A tryptophan stood out at this site on the target, a heme-binding protein from Enterococcus, where it met both a strand and the C-terminal tip of a 64-residue minibinder. All structures and outcomes described here were computer predictions, and none was measured in an experiment.

Target sequence: MLLQKDNVELEKLLQLEQELQFETFDSEIAFKIAEEIKNSVSAQNLSSVGIQIYFENKVVLHYLMVGRKESPWLARKTKTVMDSGHSSLYTFYMKAVNPTFVEWEKTDEYAICGGGFPIFQNNQLKGAICVSGLDHLADHELIIAALTKLLQKG

Starting binder: VISELDGYYSIRTEDIVIYIEIDEDENDPHVKVDIHKYGSDLQTVLIFDEDGNLVEEKVEPIVA

Predicted complex (target, then binder):
Amino acid sequence: MLLQKDNVELEKLLQLEQELQFETFDSEIAFKIAEEIKNSVSAQNLSSVGIQIYFENKVVLHYLMVGRKESPWLARKTKTVMDSGHSSLYTFYMKAVNPTFVEWEKTDEYAICGGGFPIFQNNQLKGAICVSGLDHLADHELIIAALTKLLQKG
Amino acid sequence: VISELDGYYSIRTEDIVIYIEIDEDENDPHVKVDIHKYGSDLQTVLIFDEDGNLVEEKVEPIVA
């Protein structure tokens, strides 16, 4: 059904969604995630990013690093995660066989690319963690690295 | 959505989207044009200076 390379990436993404879940989540945890992402960007000498964390129907954090301008991408990545129930990178690979994501790609409402990751508590979707501004795969990996460190997976 | 944040625009055809970002508030004013063919892993990026000269052209993964 899917191309074999996409299947490998999709399985990895689904495993991360299962492994990187939160027992608790609140704005204090959101701030720690954003701080870890910001510090990682600085430590790697990457270009600045924007960070948005959405939880329980509210944006609980919206942070633009020095030099990063407002753009529509954080909101689009948030909506992509919330409406798909998956990372936005998942939708990037799944568009090959899922016409819904093909149609989303053609609109200004969604971001069919990496940089958005779901907040799950006990397999229940509660929000999204989003990064914008780099190569979309790097945006995604910044989130994964931050969550892995903070949840001590590794 | 209303993607009309000041300086951000998109133009869509059946096969491509073109994103235009106009940056006026820096010491380096420029226009960035991202051209993405639906289904592609890559995009073409063109950067123009304040005089309209093309100063950079590259093909890279999606930046969003």

That tryptophan, target Trp73, touched binder Tyr19 and Ala64. The binder's tail, Pro61 to Ala64, ran along target Ser132 to His136, while binder Arg12, His36, Tyr38 and Gly39 faced target Glu105 to Asp108. Each variant was made by changing the reference, meaning the best binder design so far, and was then compared with it.

Arginine 12 to lysine with aspartate 25 to glutamine, versus the starting reference: the predicted binding advantage went to the reference. Arg12 had formed a salt bridge with target Asp108 and hydrogen bonds to the backbone of target Glu105, Lys106 and Thr107, whereas Asp25 only grazed target Lys69. The variant could not be placed reliably. Lysine keeps the charge but lacks arginine's broad array of donors, a plausible cause that was not tested alone.

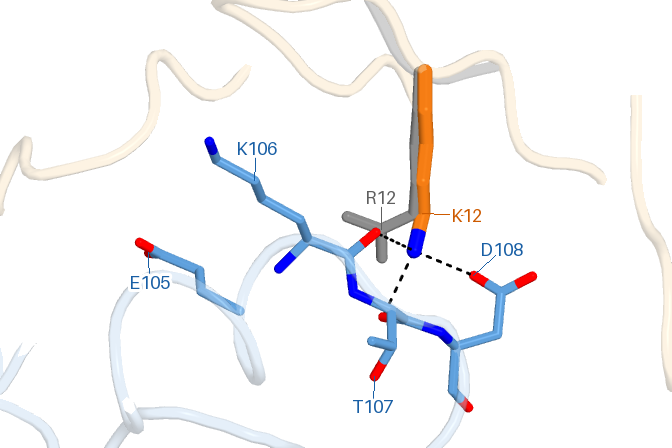
Arginine 12 to lysine beside target Glu105 to Asp108, with the old side chain gray, the new one orange and target residues blue. Here and below, any dashes link polar atoms that lie close in one sampled model; the text follows the consensus of the predictions, so the two can differ.

Our calculations indicated that tyrosine 38 to proline, isoleucine 62 to arginine and alanine 64 to leucine together strongly disfavored complex formation. Tyr38 had rested against target Glu105 and Lys106, Ile62 against target Cys113 and His136, and Ala64 against target Trp73. No dependable complex emerged, and the damage could not be assigned to any one change.

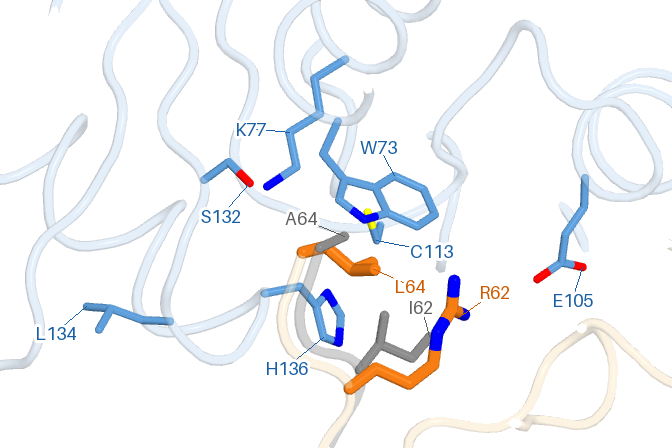
Alanine 64 to leucine and isoleucine 62 to arginine, with target residues including Trp73, Cys113 and His136.

Under alanine 64 to phenylalanine alone, predicted affinity moved sharply downward, and the binder's position became uncertain. The backbone of Ala64 had hydrogen-bonded to target Lys77 and Ser132 and to the backbone of target Gly133. A methyl group probably let the chain end sit close enough for those bonds, where an aromatic ring would crowd it out.

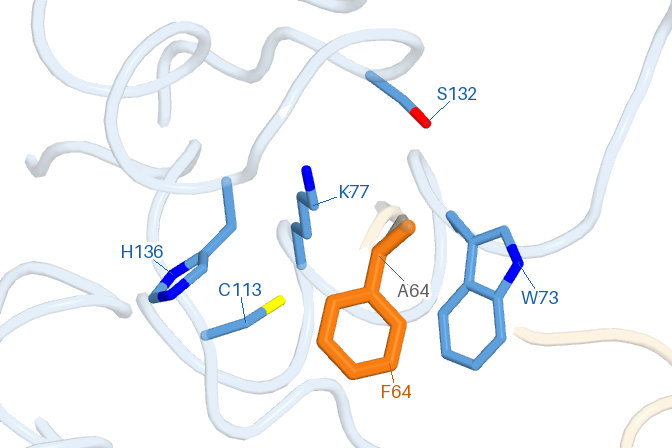
Alanine 64 to phenylalanine among target Trp73, Lys77, Cys113, Ser132 and His136.

For the variant with arginine 12 to threonine, glycine 39 to asparagine and valine 63 to leucine, computed affinity declined steeply. No trustworthy arrangement was found. Threonine was likely too short to replace the Arg12 network, but the other changes could also have disturbed the Gly39 backbone bond to target Glu105 or the Val63 contact with target Leu134.

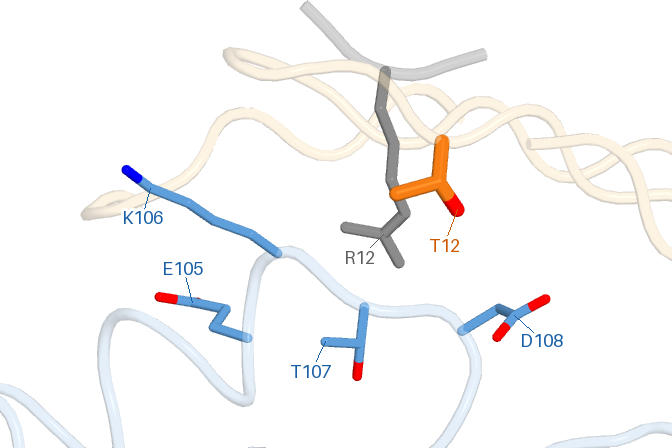
Arginine 12 to threonine beside target Glu105, Lys106, Thr107 and Asp108.

Glycine 7 to tyrosine, tyrosine 8 to phenylalanine and aspartate 34 to glutamate, versus the reference: the predicted binding advantage went to the variant, which became the new reference. Gly7 had lacked a stable partner, but Tyr7 lay against target Lys69 and hydrogen-bonded to the backbone of target Glu70. Position 8 shifted from target Ser71 and Pro72 to Pro72 and Trp73, ring surfaces that suit phenylalanine. Position 34 stayed out of steady contact. Elsewhere, gains included a backbone bond from binder Ser40 to target Lys95 and contact between binder Ile62 and target Phe92, while binder Leu5 and Asp23 eased away from target Pro72 and Lys69, respectively.

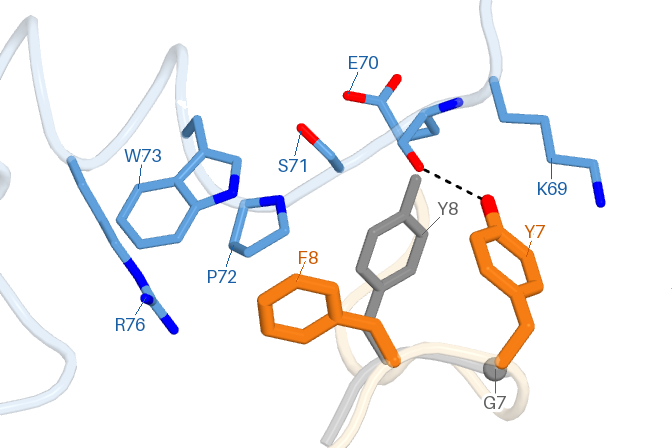
Tyrosine 8 to phenylalanine and glycine 7 to tyrosine along target Lys69 to Trp73 and Arg76.

Our calculations indicated that isoleucine 2 to phenylalanine, aspartate 41 to proline and alanine 64 to valine heavily disfavored association, leaving no credible complex. Ile2 had touched target Glu70, and Asp41 target Phe92. A branched residue at the tip or a proline constraining the loop could each have been responsible.

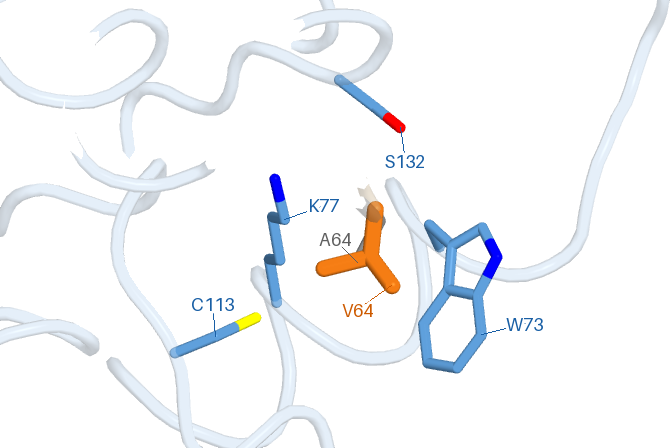
Alanine 64 to valine among target Trp73, Lys77, Cys113 and Ser132.

Under aspartate 51 to asparagine and isoleucine 62 to proline, modelled affinity did not move appreciably, and the reference was kept. Position 51 had no lasting target contact in either form. Pro62 preserved isoleucine's contacts with target Phe92, Cys113 and His136, including the backbone bond to His136, although binder Pro61 lost target Asp135. Another compact nonpolar residue apparently served about as well here.

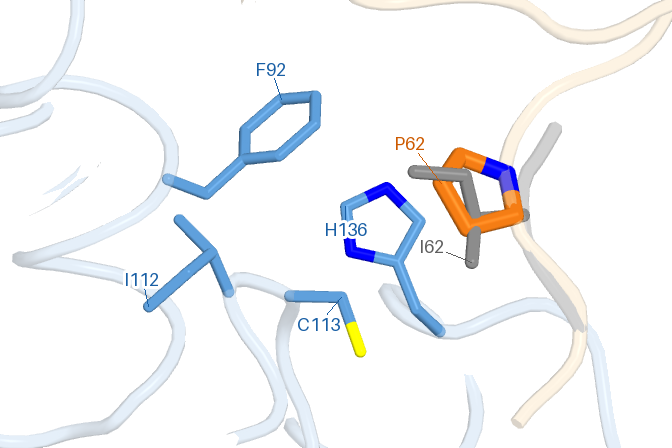
Isoleucine 62 to proline beside target Phe92, Ile112, Cys113 and His136.

For the variant with glycine 39 to proline and alanine 64 to methionine, predicted affinity fell greatly, and the binding geometry was unresolved. Both original residues were small and bonded to the target through their backbones. Proline may have distorted the loop at target Glu105, and methionine may have overfilled the space by target Trp73.

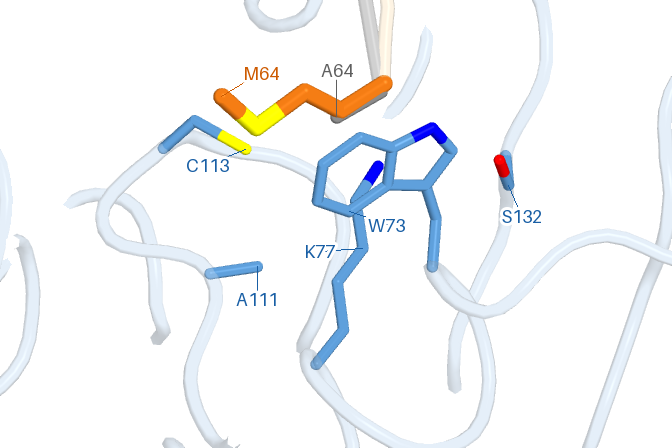
Alanine 64 to methionine among target Trp73, Lys77, Ala111, Cys113 and Ser132.

Tyrosine 7 to glycine, versus the reference: advantage to the reference in predicted binding. The contact with target Lys69 and the bond to target Glu70 disappeared, as did the packing of binder His36 against target Glu105. This single reversal showed that Tyr7 contributed in its own right, presumably by reaching a loop that glycine could not.

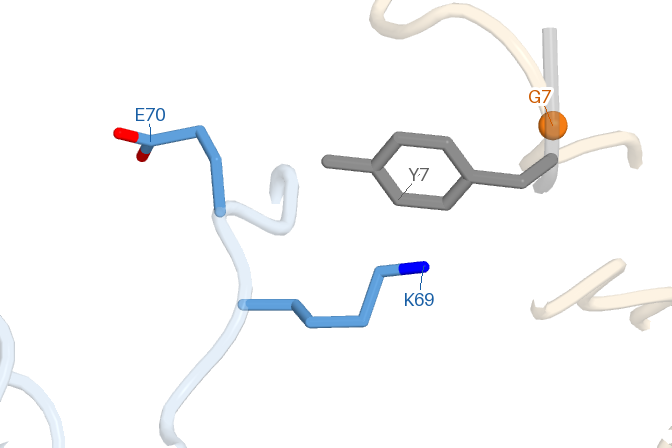
Tyrosine 7 to glycine beside target Lys69 and Glu70.

Our calculations indicated that leucine 5 to arginine, tyrosine 19 to methionine and aspartate 23 to leucine strongly disfavored complex formation. Position 5 moved from target Ser71 to Glu70, Met19 still met target Trp73, and position 23 still only brushed target Lys69. These modest differences did not explain so large a loss.

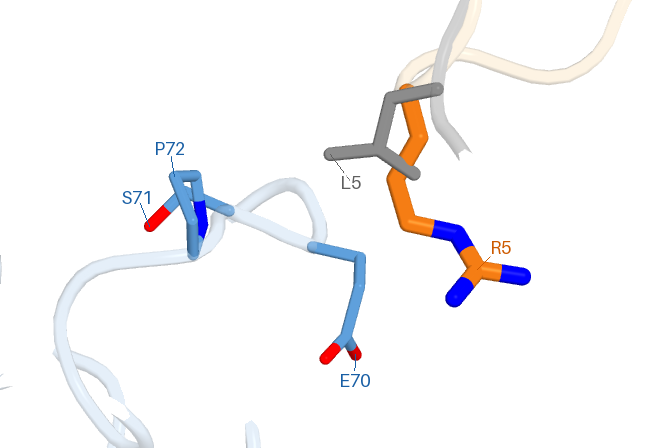
Leucine 5 to arginine beside target Glu70, Ser71 and Pro72.

Under histidine 36 to leucine, predicted affinity moved upward, and Leu36 was carried into the reference. Both side chains lay against target Glu105, so the contacts gave no clear reason. Leucine may have fitted better along the hydrocarbon part of that glutamate, or better suited its own strand.

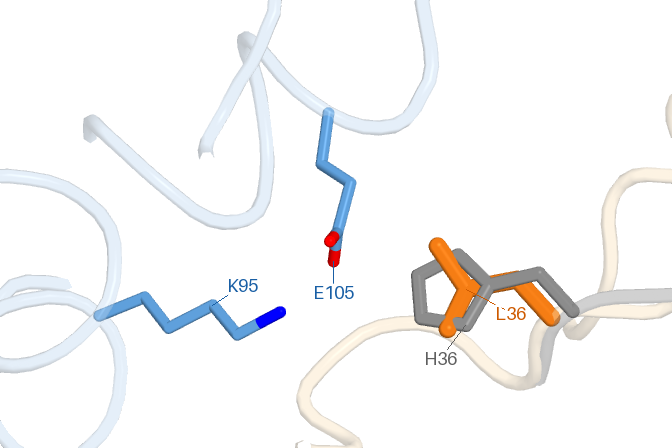
Histidine 36 to leucine near target Lys95 and Glu105.

For the tyrosine 7 to glycine variant, now made with Leu36 present, computed affinity declined. The links to target Lys69 and Glu70 were lost again, and a regained contact between binder Leu5 and target Pro72 did not compensate. The tyrosine thus mattered in both backgrounds.

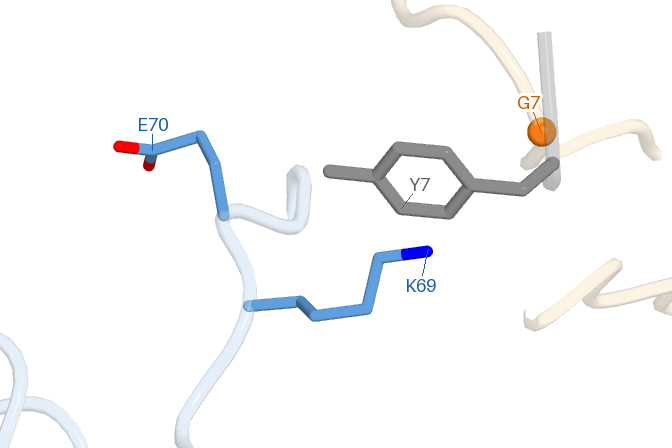
Tyrosine 7 to glycine, shown with target Lys69 and Glu70.

Valine 63 to phenylalanine, versus the reference: the reference had the advantage in modelled binding. Phe63 kept valine's contact with target Leu134 and added one with target Asp135, so touching more of the target was no guarantee of improvement. A bulky nonpolar ring may have been a poor neighbor for a carboxylate that prefers water.

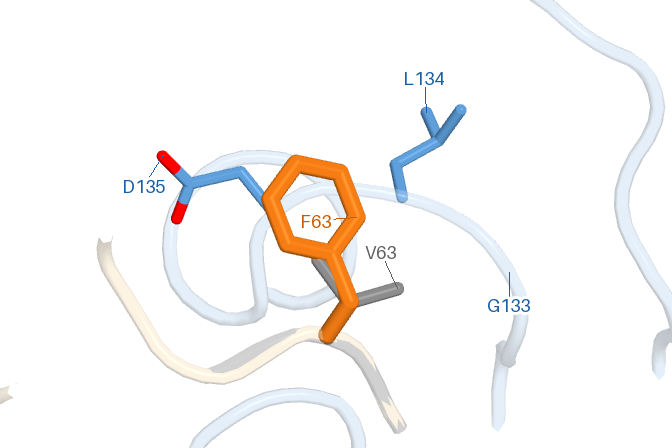
Valine 63 to phenylalanine beside target Gly133, Leu134 and Asp135.

Our calculations indicated that aspartate 41 to tryptophan with valine 63 to lysine greatly disfavored association. The binder had no well-defined placement. Lysine brought a charge to where valine had met the nonpolar target Leu134, and tryptophan added bulk to the position facing target Phe92; either might have hurt.

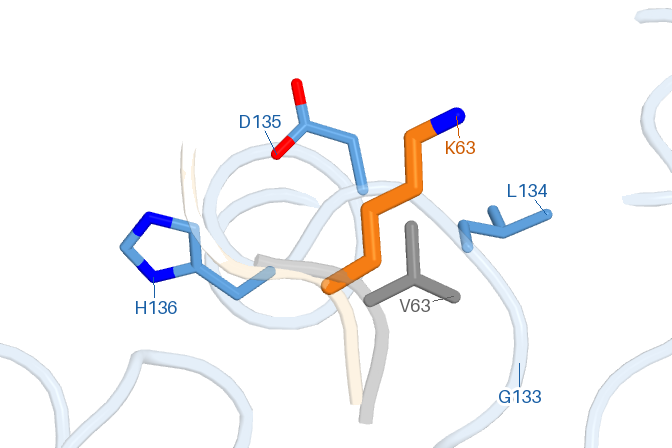
Valine 63 to lysine along target Gly133 to His136.

Under glutamate 14 to threonine, tyrosine 19 to alanine and tyrosine 38 to phenylalanine, expected affinity dropped a long way, with no reliable complex to inspect. Glu14 had only skimmed target Lys106. Removing the ring that met target Trp73 was one possible cause, and removing the hydroxyl from Tyr38, beside target Glu105 and Lys106, was another.

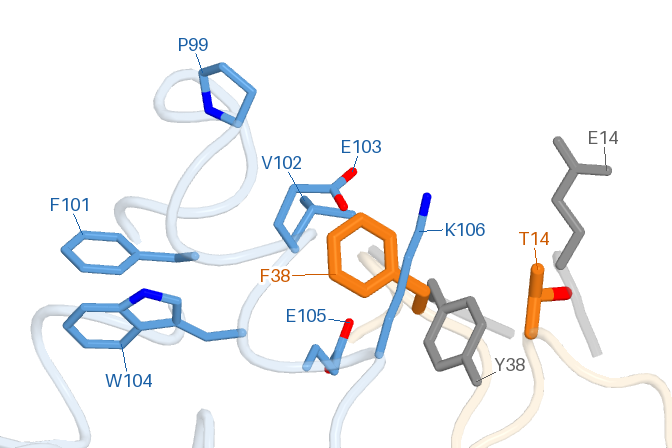
Tyrosine 38 to phenylalanine and glutamate 14 to threonine, laid onto the earlier design's pose near target Pro99 and Phe101 to Lys106.

For the variant with tyrosine 7 to asparagine, leucine 36 to lysine and alanine 64 to leucine, predicted affinity declined severely. Lys36 gained a salt bridge with target Glu105, and binder Asp23 regained target Lys69, but Asn7 held none of tyrosine's contacts. Leu64 reached target Cys113 while losing the backbone bond to target Gly133, and binder Arg12 no longer packed against target Asp108. The new charge pair apparently could not offset these losses.

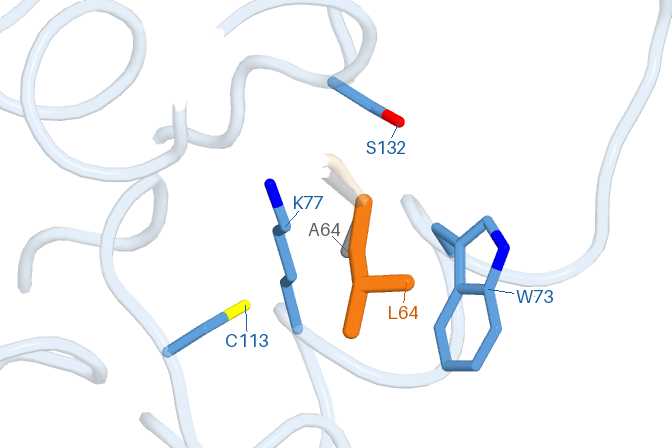
Alanine 64 to leucine among target Trp73, Lys77, Cys113 and Ser132.

Isoleucine 16 to methionine with aspartate 41 to glutamine, versus the reference: advantage to the variant in predicted binding, and both changes were carried forward. Gln41 kept the contact with target Phe92 and added a hydrogen bond to target Asp6, while binder Ile2 picked up target Pro72. A longer, neutral amide can donate to a carboxylate that aspartate would repel. This seemed the likelier explanation, since position 16 made no consistent target contact, but the changes were not separated.

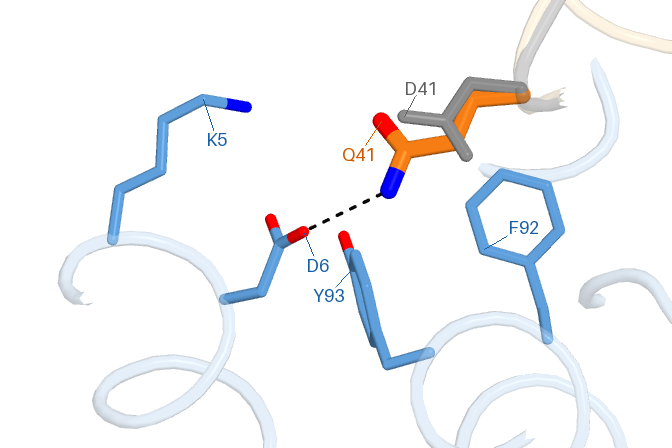
Aspartate 41 to glutamine near target Lys5, Asp6, Phe92 and Tyr93.

Our calculations indicated that tyrosine 7 to glycine, leucine 36 to histidine and glutamine 41 to aspartate together strongly disfavored complex formation. Restoring these starting residues removed the interactions with target Lys69, Glu70 and Asp6, though target Glu105 and Phe92 remained in contact. The loss exceeded those seen for Gly7 alone, suggesting that Leu36, Gln41 or both also helped.

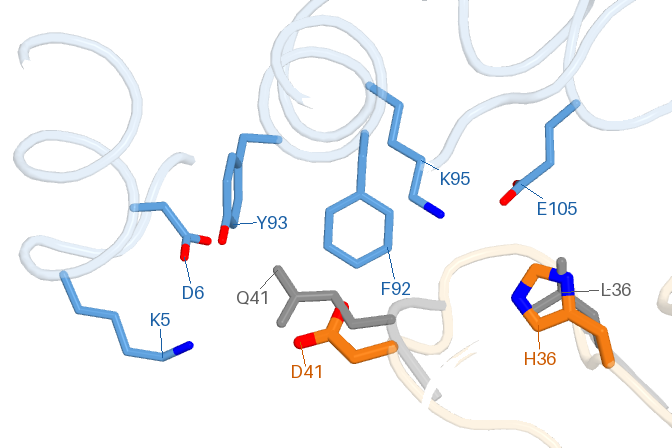
Glutamine 41 to aspartate and leucine 36 to histidine, with target residues including Asp6, Phe92, Lys95 and Glu105.

Under alanine 64 to proline, modelled affinity moved far downward. Pro64 kept target Trp73 and the bond to target Ser132, and added target Cys113, but the bonds to target Lys77 and Gly133 were gone. Binder Val63 gained target Asp135, while binder Ile2 lost target Pro72. Proline lacks an amide hydrogen and restricts the backbone, which probably spoiled the fit of the chain end.

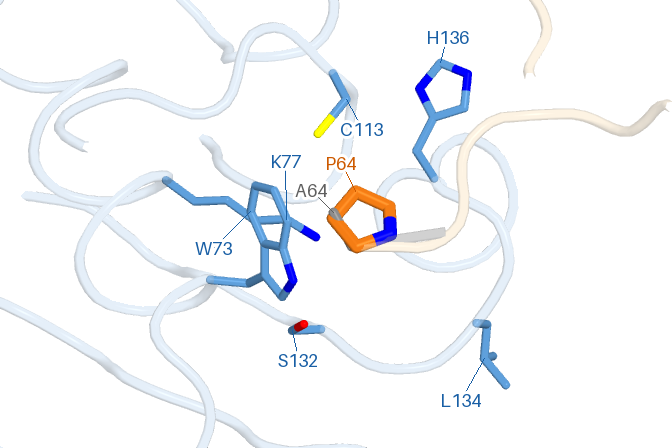
Alanine 64 to proline, with target residues including Trp73, Lys77, Cys113 and Ser132.

The best design overall combined glycine 7 to tyrosine, tyrosine 8 to phenylalanine, isoleucine 16 to methionine, aspartate 34 to glutamate, histidine 36 to leucine and aspartate 41 to glutamine. It was predicted to bind far better than the starting binder, and its interface was modelled with confidence.

Final binder: VISELDYFYSIRTEDMVIYIEIDEDENDPHVKVEILKYGSQLQTVLIFDEDGNLVEEKVEPIVA

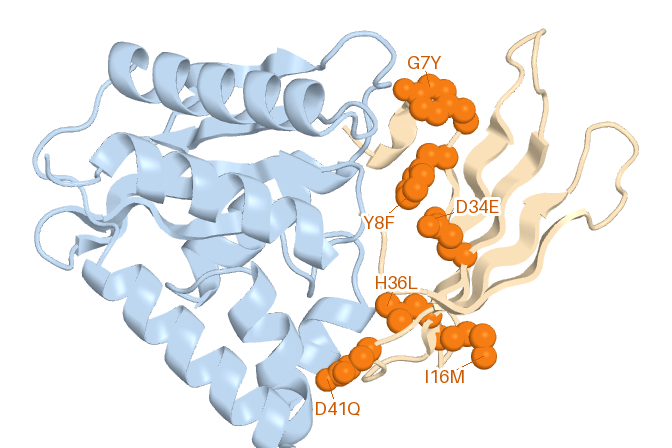
The whole final complex, with the target pale blue, the binder pale orange and side chains that differ from the start as orange spheres.

Against this target, the predictions favored a tail held through its backbone and ending in alanine. Binder Ala64 sat by target Trp73 and bonded to target Lys77, Ser132 and Gly133. Every variant that replaced it fared far worse, although only phenylalanine and proline were tested alone. The preceding positions suited compact nonpolar side chains: valine at 63 against target Leu134, and isoleucine or proline at 62 against target Phe92, Cys113 and His136.

Along target Lys69 to Trp73, the favored binder presented aromatic residues at positions 7, 8 and 19, with direct evidence for Tyr7. Along target Glu105 to Asp108, it kept Arg12, Tyr38 and Gly39, each varied only alongside other changes, and did better with leucine than histidine at 36. A neutral hydrogen-bond donor at binder position 41 appeared to suit target Asp6. The predictions argued against bulk or proline at 64, phenylalanine at 63 and glycine at 7, and, less directly, against shortening Arg12 or putting proline into the binder loop from 38 to 41. Added contacts did not rescue variants that had given up the tail's backbone hydrogen bond to target Gly133.